# Editing a minibinder against interleukin-1

A tyrosine sits on a loop of interleukin-1, offering a binder both an aromatic ring and a hydrogen-bonding hydroxyl. Here a 91-residue helical minibinder is edited against the surface around it, on a protein from a laurasiatherian mammal (the sequence may cover just one domain). Every structure and binding outcome below is a prediction, with no measured affinity behind it.

Target sequence: MSFLEDSGVKMESEDWERDEPHGCSEDLARSPLEPGPSLTSISSAHSCPKVKALYPEKFSIHDQDHKVLVLDSDTLRAVPFKTYIRPEMFFVLASSLSSASKEKGSPILLAVCKGELCLCCEKDKRQSQPSLQLKKKKLTNLAAQKESARQPFIFYRTKVGSQNRLESAAHPGWFICTSCNSGEPVGVTNVLGKRKHTEFSFHRAETSPSEVSG

Starting binder: SRRRRLIRRVRREFRRFRRRYRRTGDFRGSLYRLAEALDRSGVFDLFSDEEIARIFSRFFDEVDRRGEDDRRVILRQLLRLERILIRLLRQ

The two are predicted to dock like this:
Amino acid sequence: MSFLEDSGVKMESEDWERDEPHGCSEDLARSPLEPGPSLTSISSAHSCPKVKALYPEKFSIHDQDHKVLVLDSDTLRAVPFKTYIRPEMFFVLASSLSSASKEKGSPILLAVCKGELCLCCEKDKRQSQPSLQLKKKKLTNLAAQKESARQPFIFYRTKVGSQNRLESAAHPGWFICTSCNSGEPVGVTNVLGKRKHTEFSFHRAETSPSEVSG
Amino acid sequence: SRRRRLIRRVRREFRRFRRRYRRTGDFRGSLYRLAEALDRSGVFDLFSDEEIARIFSRFFDEVDRRGEDDRRVILRQLLRLERILIRLLRQ
């Protein structure tokens, strides 16, 4: 029963003549792969800041060398941008902590894969150092959990000029990092400025505009 | 010749992609590995940057329009991409 899809498909009725760029945000065009719009608000008769706070924001994230981030199986890697590379879109939610302070930055949750793989900083019992891991969790479900369950997944976003640092809330002093070398895994480091990039530019992808006006 | 060897490499790498994708369901990771392997082999050296950009922009546009979650769509678009690359290498 190994019936495969046909391969001799003729050109569909769609033309080749649609090469208009995205040009929404600053540097990197947003990923064209979008999930269908998720409407949380309906004919709500007022502004929707609370609705927007429950809706993940979409970003493309680049490191200091302008490398983009790609998902290779369950490993996030930083690579130079090429037109044949599809960078991962990041989904971001604000997430409060009772111990948060302005000095630590804005606490956020981060996910890739349409919000189905959340970034966390954990230390295995057999390891002396924490590591960056991707966990199969829906971002919105994680955001609804109690603080102790969320803390390994929270990073403090701190502005450094036009860039951002992402410090683990569960492991203070540990920051998301990329290597100076291409194609290496994204990780965490507690040593700043040593052949690791710990600053990232966030480039907003277009949000679903129809939900807001509706 | 170099072009014939590169055509065999393209076919091999797309077979490896289809095998990995069928096994794992991981479109993005499989695509990354395919693109890196083609780049390392020198296949992309035979095209202008504009050609590469146009071919992959159209590929991603079709994937976005039809949905990357549909296995049939992915495999069909990959077959189209393979055929385009082979056709260009034969020129």
């Amino acid at each position: 029963m190994s019936f495969l899809e046909d391969s001799g498909v003729k050109m569909e009725s769609e033309d080749w003549e649609r090469d208009e760029p995205h040009g929404c945000s600053e540097d990197l065009a947003r990923s064209p792969l979008e999930p269908g719009p998720s409407l949380t608000s309906i004919s709500s008769a007022h502004s929707c800041p609370k609705v927007k706070a429950l809706y993940p924001e979409k970003f493309s994230i680049h490191d200091q060398d302008h490398k983009v981030l790609v998902l290779d199986s369950d490993t996030l890697r930083a690579v130079p941008f090429k037109t044949y590379i599809r960078p991962e879109m990041f989904f971001v939610l604000a997430s409060s902590l009772s111990s948060a302070s302005k000095e630590k930055g804005s606490p956020i949750l981060l996910a890739v894969c349409k919000g189905e793989l959340c970034l966390c900083c954990e230390k295995d019992k057999r390891q002396s150092q924490p590591s960056l891991q991707l966990k199969k969790k829906k971002l919105t479900n994680l955001a609804a959990q109690k603080e102790s369950a969320r803390q390994p997944f929270i990073f403090y976003r701190t502005k450094v000029g036009s860039q951002n640092r992402l410090e683990s809330a569960a492991h203070p002093g540990w920051f998301i990092c990329t290597s100076c070398n291409s194609g290496e895994p994204v990780g965490v480091t507690n040593v700043l400025g040593k052949r690791k990039h710990t600053e990232f530019s966030f480039h907003r992808a277009e949000t679903s505009p129809s939900e807001v006006s509706g | 010749s170099r072009r014939r060897r590169l055509i065999r490499r393209v076919r091999r790498e797309f077979r490896r992609f289809r095998r990995r994708y069928r096994r794992t369901g991981d479109f993005r990771g499989s695509l990354y590995r395919l693109a890196e392997a083609l780049d390392r082999s020198g296949v992309f050296d035979l095209f202008s940057d504009e050609e590469i950009a146009r071919i992959f922009s159209r590929f991603f546009d079709e994937v976005d329009r039809r949905g990357e979650d549909d296995r049939r769509v992915i495999l069909r678009q990959l077959l189209r991409l393979e055929r385009i690359l082979i056709r260009l290498l034969r020129q």

The tyrosine is target Y84. The site also includes the target's charged loop residues R86 and E88 and its strand residues V70, D72 and V79. All edits are made in the binder, each time on the best design so far, called the parent sequence.

## Design 1: D64R

Problem: Binder D64, in helix 3, forms a salt bridge with target R86. What happens when it becomes arginine?

Solution: The edit is predicted to impair binding. No reliable placement of the binder emerges, plausibly because an attraction to target R86 becomes a repulsion.

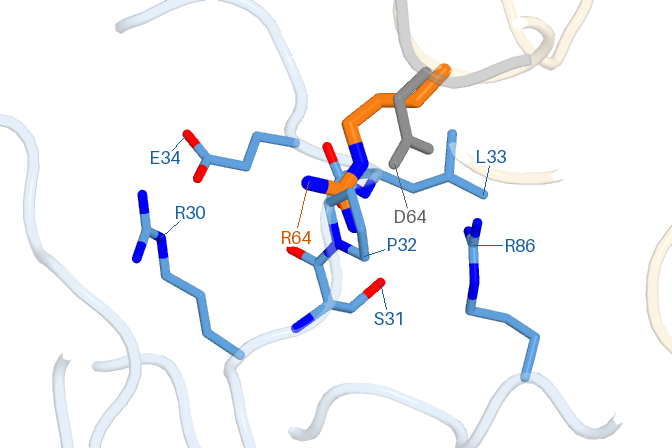
D64R overlaid on the earlier pose near target R86 and E34, with the old side chain gray, the new one orange and target residues blue. Each close-up shows one of several predicted models, with close polar atoms joined by dashes; the text goes by what most predictions agree on, which may be fewer bonds.

## Design 2: F60D/D64I

Problem: In binder helix 3, F60 rests against target R86 while D64 pairs with its charge. Can aspartate at 60 and isoleucine at 64 trade those roles?

Solution: The calculation strongly disfavors the pair and cannot place the binder with confidence. Losing both original contacts with target R86 is a likely cause, though the blame cannot be divided.

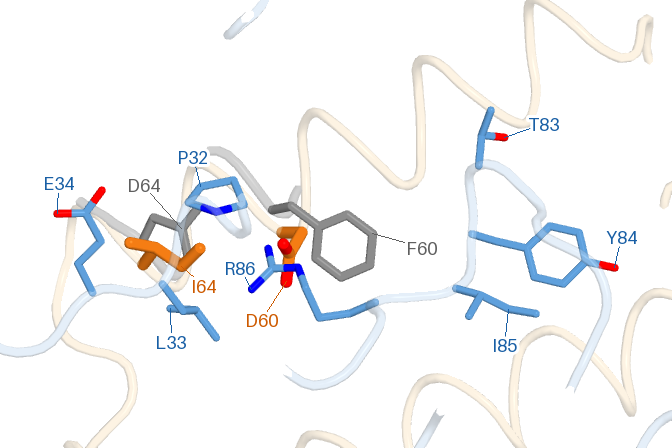
F60D/D64I overlaid on the earlier pose beside target Y84, I85 and R86.

## Design 3: R28E

Problem: Binder R28, in helix 2, bridges to target E88 but lies near the positive target R86. How does glutamate fare between them?

Solution: It is predicted to impair binding severely, and the docking becomes uncertain. Pairing with target E88 probably matters more than relieving the repulsion.

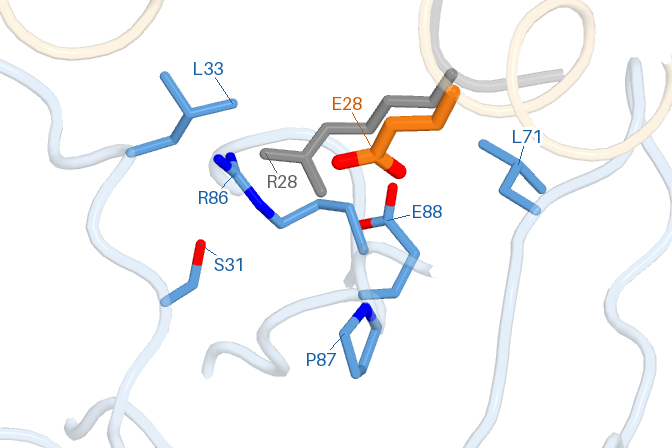
R28E overlaid on the earlier pose near target L71, R86 and E88.

## Design 4: A35G

Problem: The methyl group of binder A35, in helix 2, lies against target Y84. What does removing it do?

Solution: The edit is predicted to improve binding greatly, and A35G enters the parent sequence. Glycine only grazes target Y84, but the binder resettles and its E36 gains a hydrogen bond to that tyrosine. Glycine usually costs helix stability, so the extra room may compensate by seating the ring better.

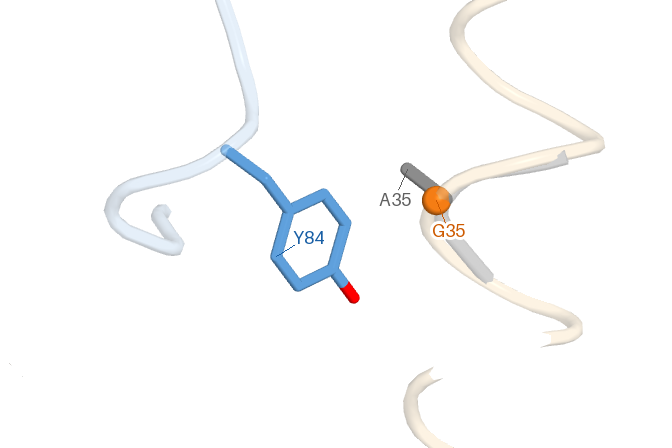
A35G beside target Y84, with the old binder overlaid on the new pose.

## Design 5: E68L

Problem: Binder E68 sits in a loop and makes no lasting contact with the target. Does leucine there matter?

Solution: This design is strongly disfavored by the calculation. Leucine also stays off the target, while the binder moves so that its R28 meets target L71 and its D61 bridges to target R86. These contacts do not explain the loss.

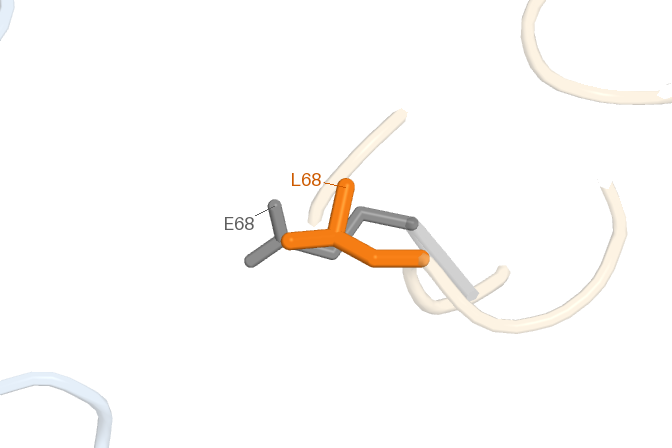
E68L, with no target residue close enough to draw.

## Design 6: Y32R

Problem: Binder Y32, in helix 2, covers target V70 and V79. What does arginine do in its place?

Solution: It is predicted to impair binding sharply. In a different pose, the arginine touches target V70 and I85 and bridges to target D72, but approaches the positive target R77. An aromatic ring probably suits the valine patch better than a flexible, charged chain.

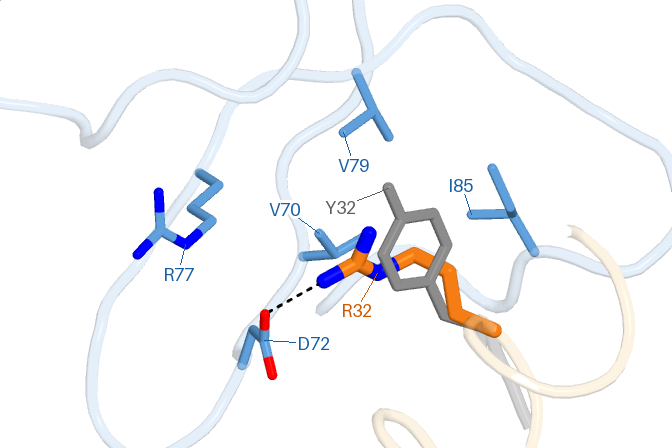
Y32R among target V70, D72, R77, V79 and I85.

## Design 7: D64Q/E68F

Problem: Glutamine replaces binder D64, the charge partner of target R86, and phenylalanine replaces the unengaged binder E68. What follows from neutralizing both?

Solution: The calculation disfavors this by a wide margin. The binder docks differently, with its Q64 hydrogen-bonded to target R86 and its F68 unengaged. A neutral amide may be a poor substitute for the salt bridge, but E68L suggests that the loop edit could also contribute.

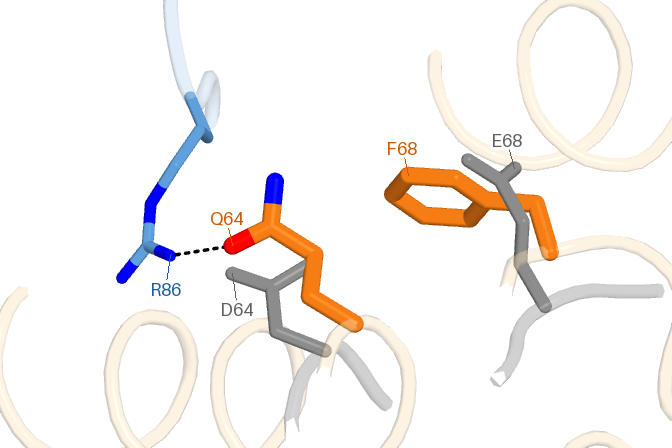
D64Q/E68F with target R86.

## Design 8: R33L/F44I

Problem: Binder R33, in helix 2, pairs with target D72, and binder loop residue F44 leans on target Y84. How do leucine and isoleucine compare?

Solution: Together they are predicted to impair binding. In the new arrangement, binder L33 only brushes target D72, and binder I44 has no regular partner. The lost charge pair, the lost ring contact or both could be responsible.

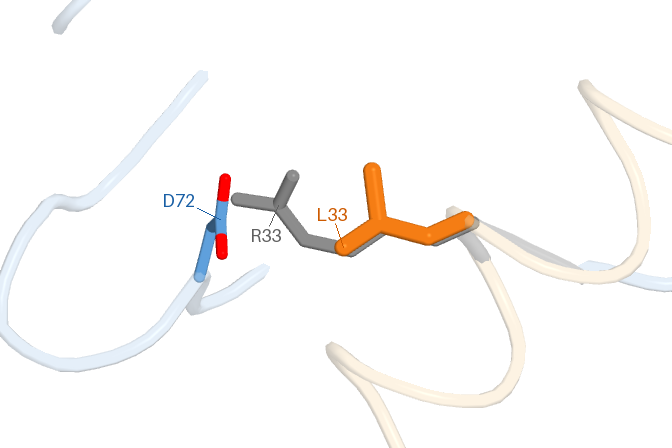
R33L beside target D72.

## Design 9: R33M/A53L

Problem: Binder R33, bridged to target D72, becomes methionine, and binder A53, which meets target T83 from helix 3, becomes leucine. What is the effect?

Solution: The combination is heavily disfavored by the calculation. The binder reorients, leaving methionine without a stable contact and leucine just skimming target T83. Methionine cannot form the salt bridge, and leucine may be too bulky, but neither edit is tested alone.

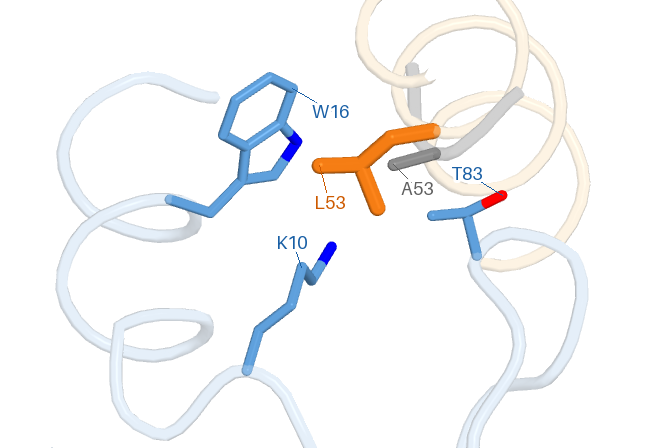
A53L with target K10, W16 and T83.

## Design 10: E36V/V63I

Problem: Binder E36, in helix 2, hydrogen-bonds to target Y84, while binder V63, in helix 3, has no consistent target partner. What do valine at 36 and isoleucine at 63 bring?

Solution: The pair is predicted to improve binding, and both edits join A35G in the parent sequence. The binder moves, its V36 only grazes target Y84, and its I63 stays off the target. Binder D39 also loses a salt bridge to target K82, so the contacts do not explain the gain. Better packing within the binder is possible, but neither edit can be credited alone.

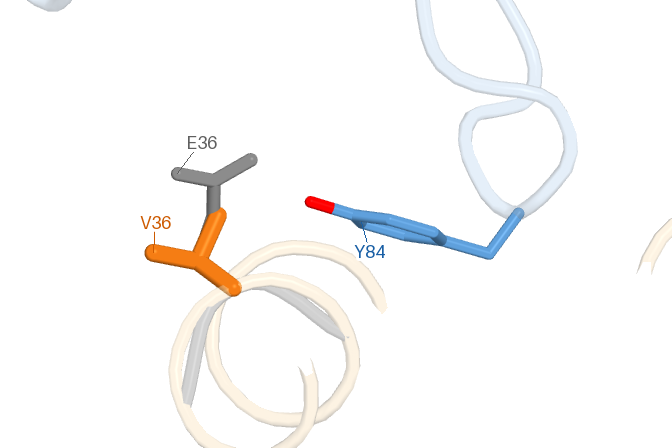
E36V beside target Y84.

## Design 11: L31Y

Problem: Binder L31, in helix 2, makes no sustained target contact. What changes with the longer reach of tyrosine?

Solution: The calculation disfavors it, even though the new ring contacts target Y84 and hydrogen-bonds to its backbone, and binder D39 regains its bridge to target K82. The accompanying shift of the binder may cost more than these contacts return.

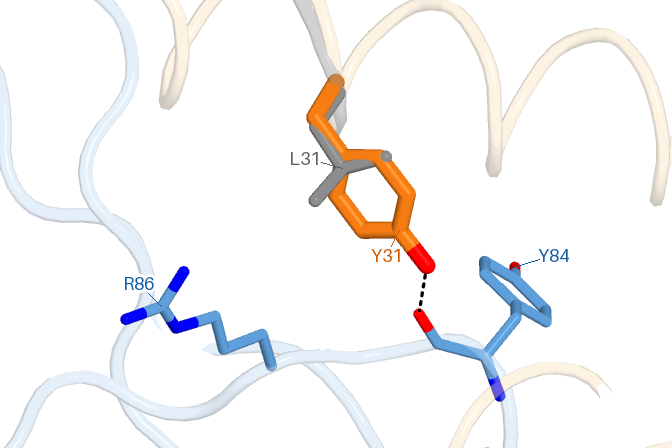
L31Y near target Y84 and R86.

## Design 12: F60N

Problem: The ring of binder F60 now lies against target Y84 and R86. How does a small polar asparagine do here?

Solution: The edit is predicted to impair binding greatly. The binder adopts another pose, where asparagine hydrogen-bonds to target R86 but misses target Y84. A broad aromatic face seems to matter, which also fits the result for F60D/D64I.

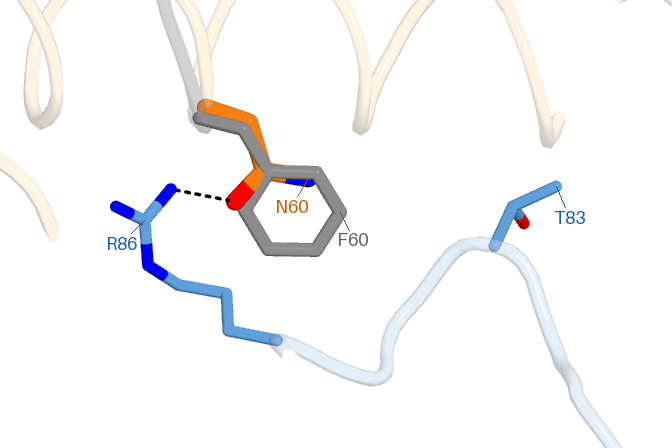
F60N near target T83 and R86.

## Design 13: R80E

Problem: Binder R80, in helix 4, rests on W16, a tryptophan in a target helix. What does reversing its charge do?

Solution: Predicted binding is about unchanged, and the parent sequence stays. Glutamate loses the contact as the binder docks differently, suggesting that this arginine is dispensable.

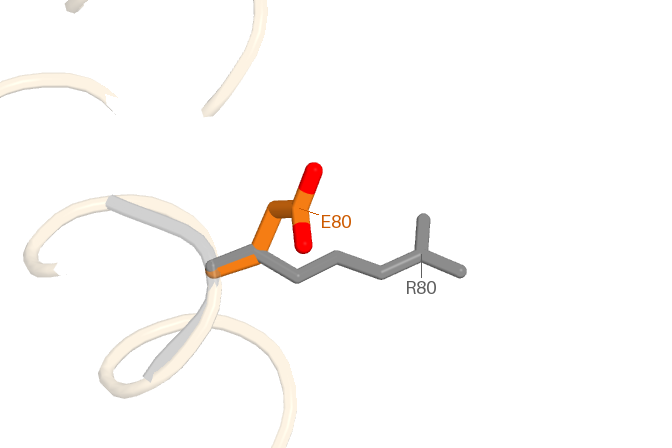
R80E, with no target residue within drawing range.

## Design 14: R33Y

Problem: Binder R33 forms a salt bridge with target D72. Can tyrosine, also a hydrogen-bond donor, stand in?

Solution: The calculation strongly disfavors the exchange. Tyrosine does hydrogen-bond to target D72, but the binder slides: its R28 loses packing against target E88 and C113, and its Y32 leaves target V70. The charge pair probably anchors helix 2, consistent with the designs containing R33L and R33M.

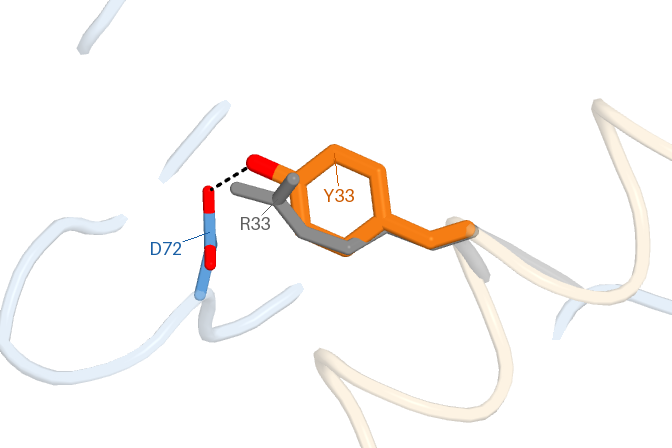
R33Y beside target D72.

## Design 15: R83L/R87S

Problem: Binder R83 and R87, in helix 4, have no persistent target partners. What happens with leucine and serine instead?

Solution: The calculation is essentially indifferent, so neither edit is kept. The pose changes, but both positions remain unengaged, which may explain the tolerance.

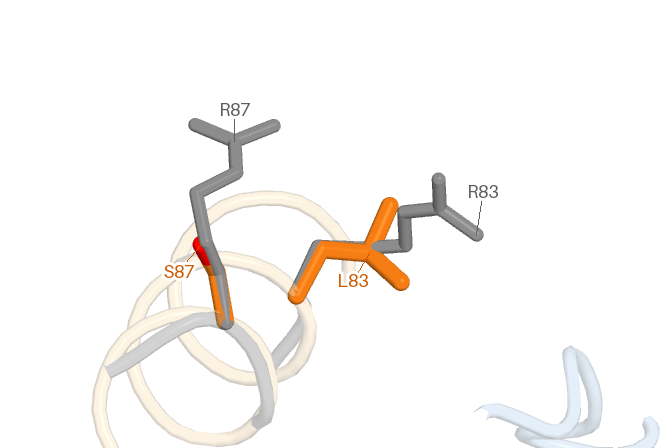
R83L/R87S, with no target residue near enough to show.

## Design 16: R83L

Problem: What if the unengaged binder R83 becomes leucine while binder R87 stays?

Solution: Predicted binding holds about level, and the parent sequence is retained. With a shift of the binder, leucine reaches target V9, a contact that apparently adds little.

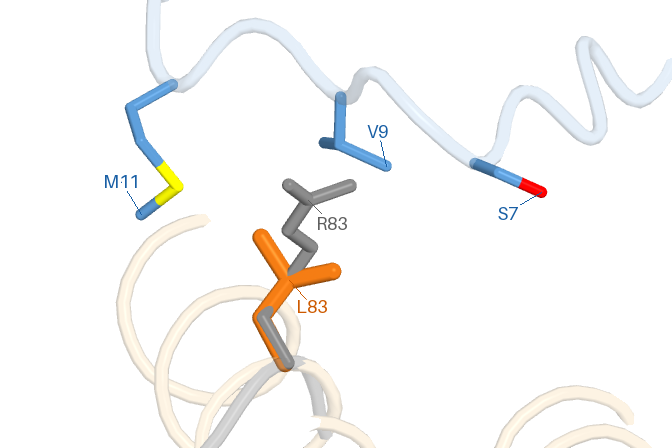
R83L near target S7, V9 and M11.

## Design 17: R58K

Problem: Binder R58, in helix 3, makes glancing contact with target W16. Does lysine behave differently?

Solution: The edit is neither favored nor disfavored by the calculation and is not carried forward. Lysine lies more fully against target W16 in an adjusted pose, but the two long, positive side chains seem interchangeable.

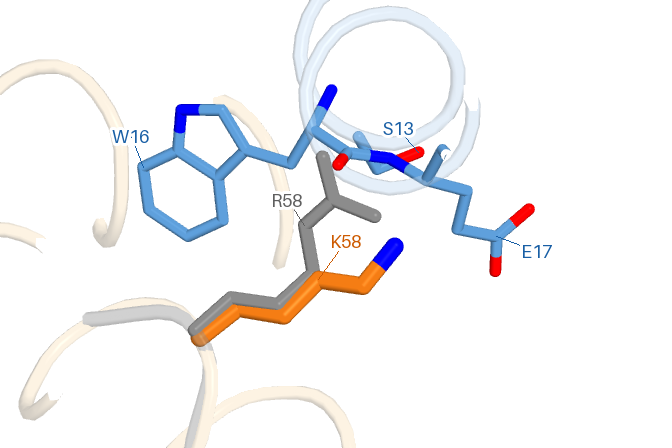
R58K near target S13, W16 and E17.

## Design 18: Y32R/R66Q

Problem: Binder Y32 now lies across target V70, D72 and V79, while binder R66, in helix 3, has no regular target contact. How do arginine at 32 and glutamine at 66 fare?

Solution: They are predicted to impair binding severely. The new arginine bridges to target D72 but gives up the valines. As the binder shifts, its R28 loses packing against target E88 and C113 and nears the positive target R86. New salt bridges from binder D39 and E68 to target K82 and R86, respectively, do not compensate. Y32R is the likelier cause, given its effect alone on an earlier parent sequence.

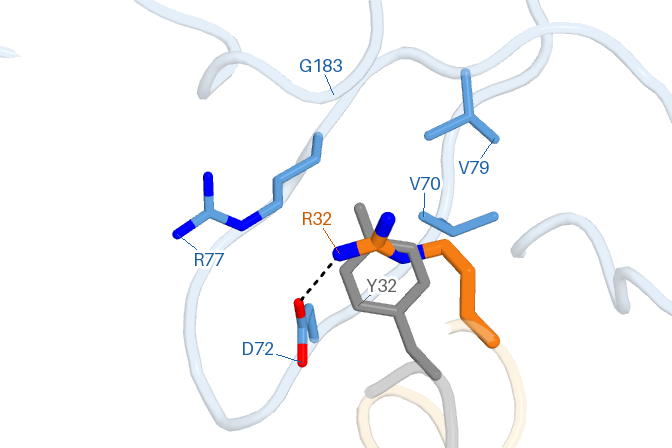
Y32R among target V70, D72, R77, V79 and G183.

## What this target wants from a binder

The best design overall is design 10, carrying A35G/E36V/V63I. It is predicted to bind far better than the start, with a confidently modelled interface.

Final binder: SRRRRLIRRVRREFRRFRRRYRRTGDFRGSLYRLGVALDRSGVFDLFSDEEIARIFSRFFDEIDRRGEDDRRVILRQLLRLERILIRLLRQ

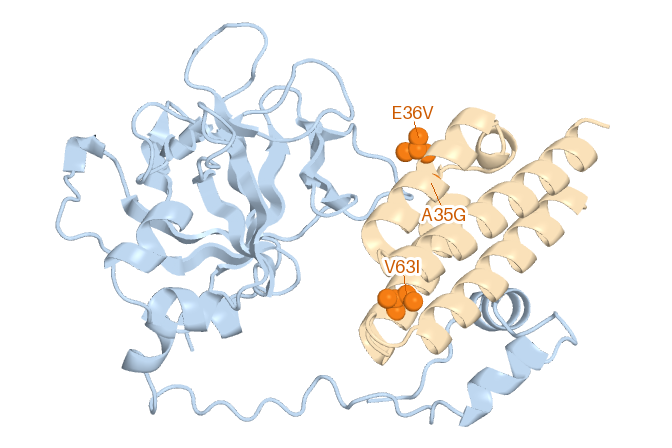
The final complex, with the target pale blue, the binder pale orange and the side chains changed by A35G/E36V/V63I as orange spheres.

The predictions favor a roomy, aromatic cradle for target Y84. Binder F44, F56 and F60 surround the ring, binder D39 supplies a hydrogen bond, and glycine is strongly preferred to alanine at binder position 35. Binder V36 and I63 are favored as a pair.

Around that cradle, they favor matched charges: binder R28 with target E88, binder R33 with target D72, and binder D64 with target R86. Target V70 and V79 are better served by binder Y32 than by arginine. Binder F59, R80, L81 and I84 meet target W16, and this flank looks more forgiving, since the edits tried at binder positions 58, 80, 83 and 87 change little.

The predictions argue against reversing or neutralizing the matched charges, replacing the rings at binder positions 32 and 60 with polar or charged side chains, and enlarging binder L31 to tyrosine. They also favor keeping binder loop residue E68 over a hydrophobic replacement, although its contacts do not reveal why. An extra hydrogen bond or salt bridge is no guarantee of better predicted binding, especially when it displaces existing packing.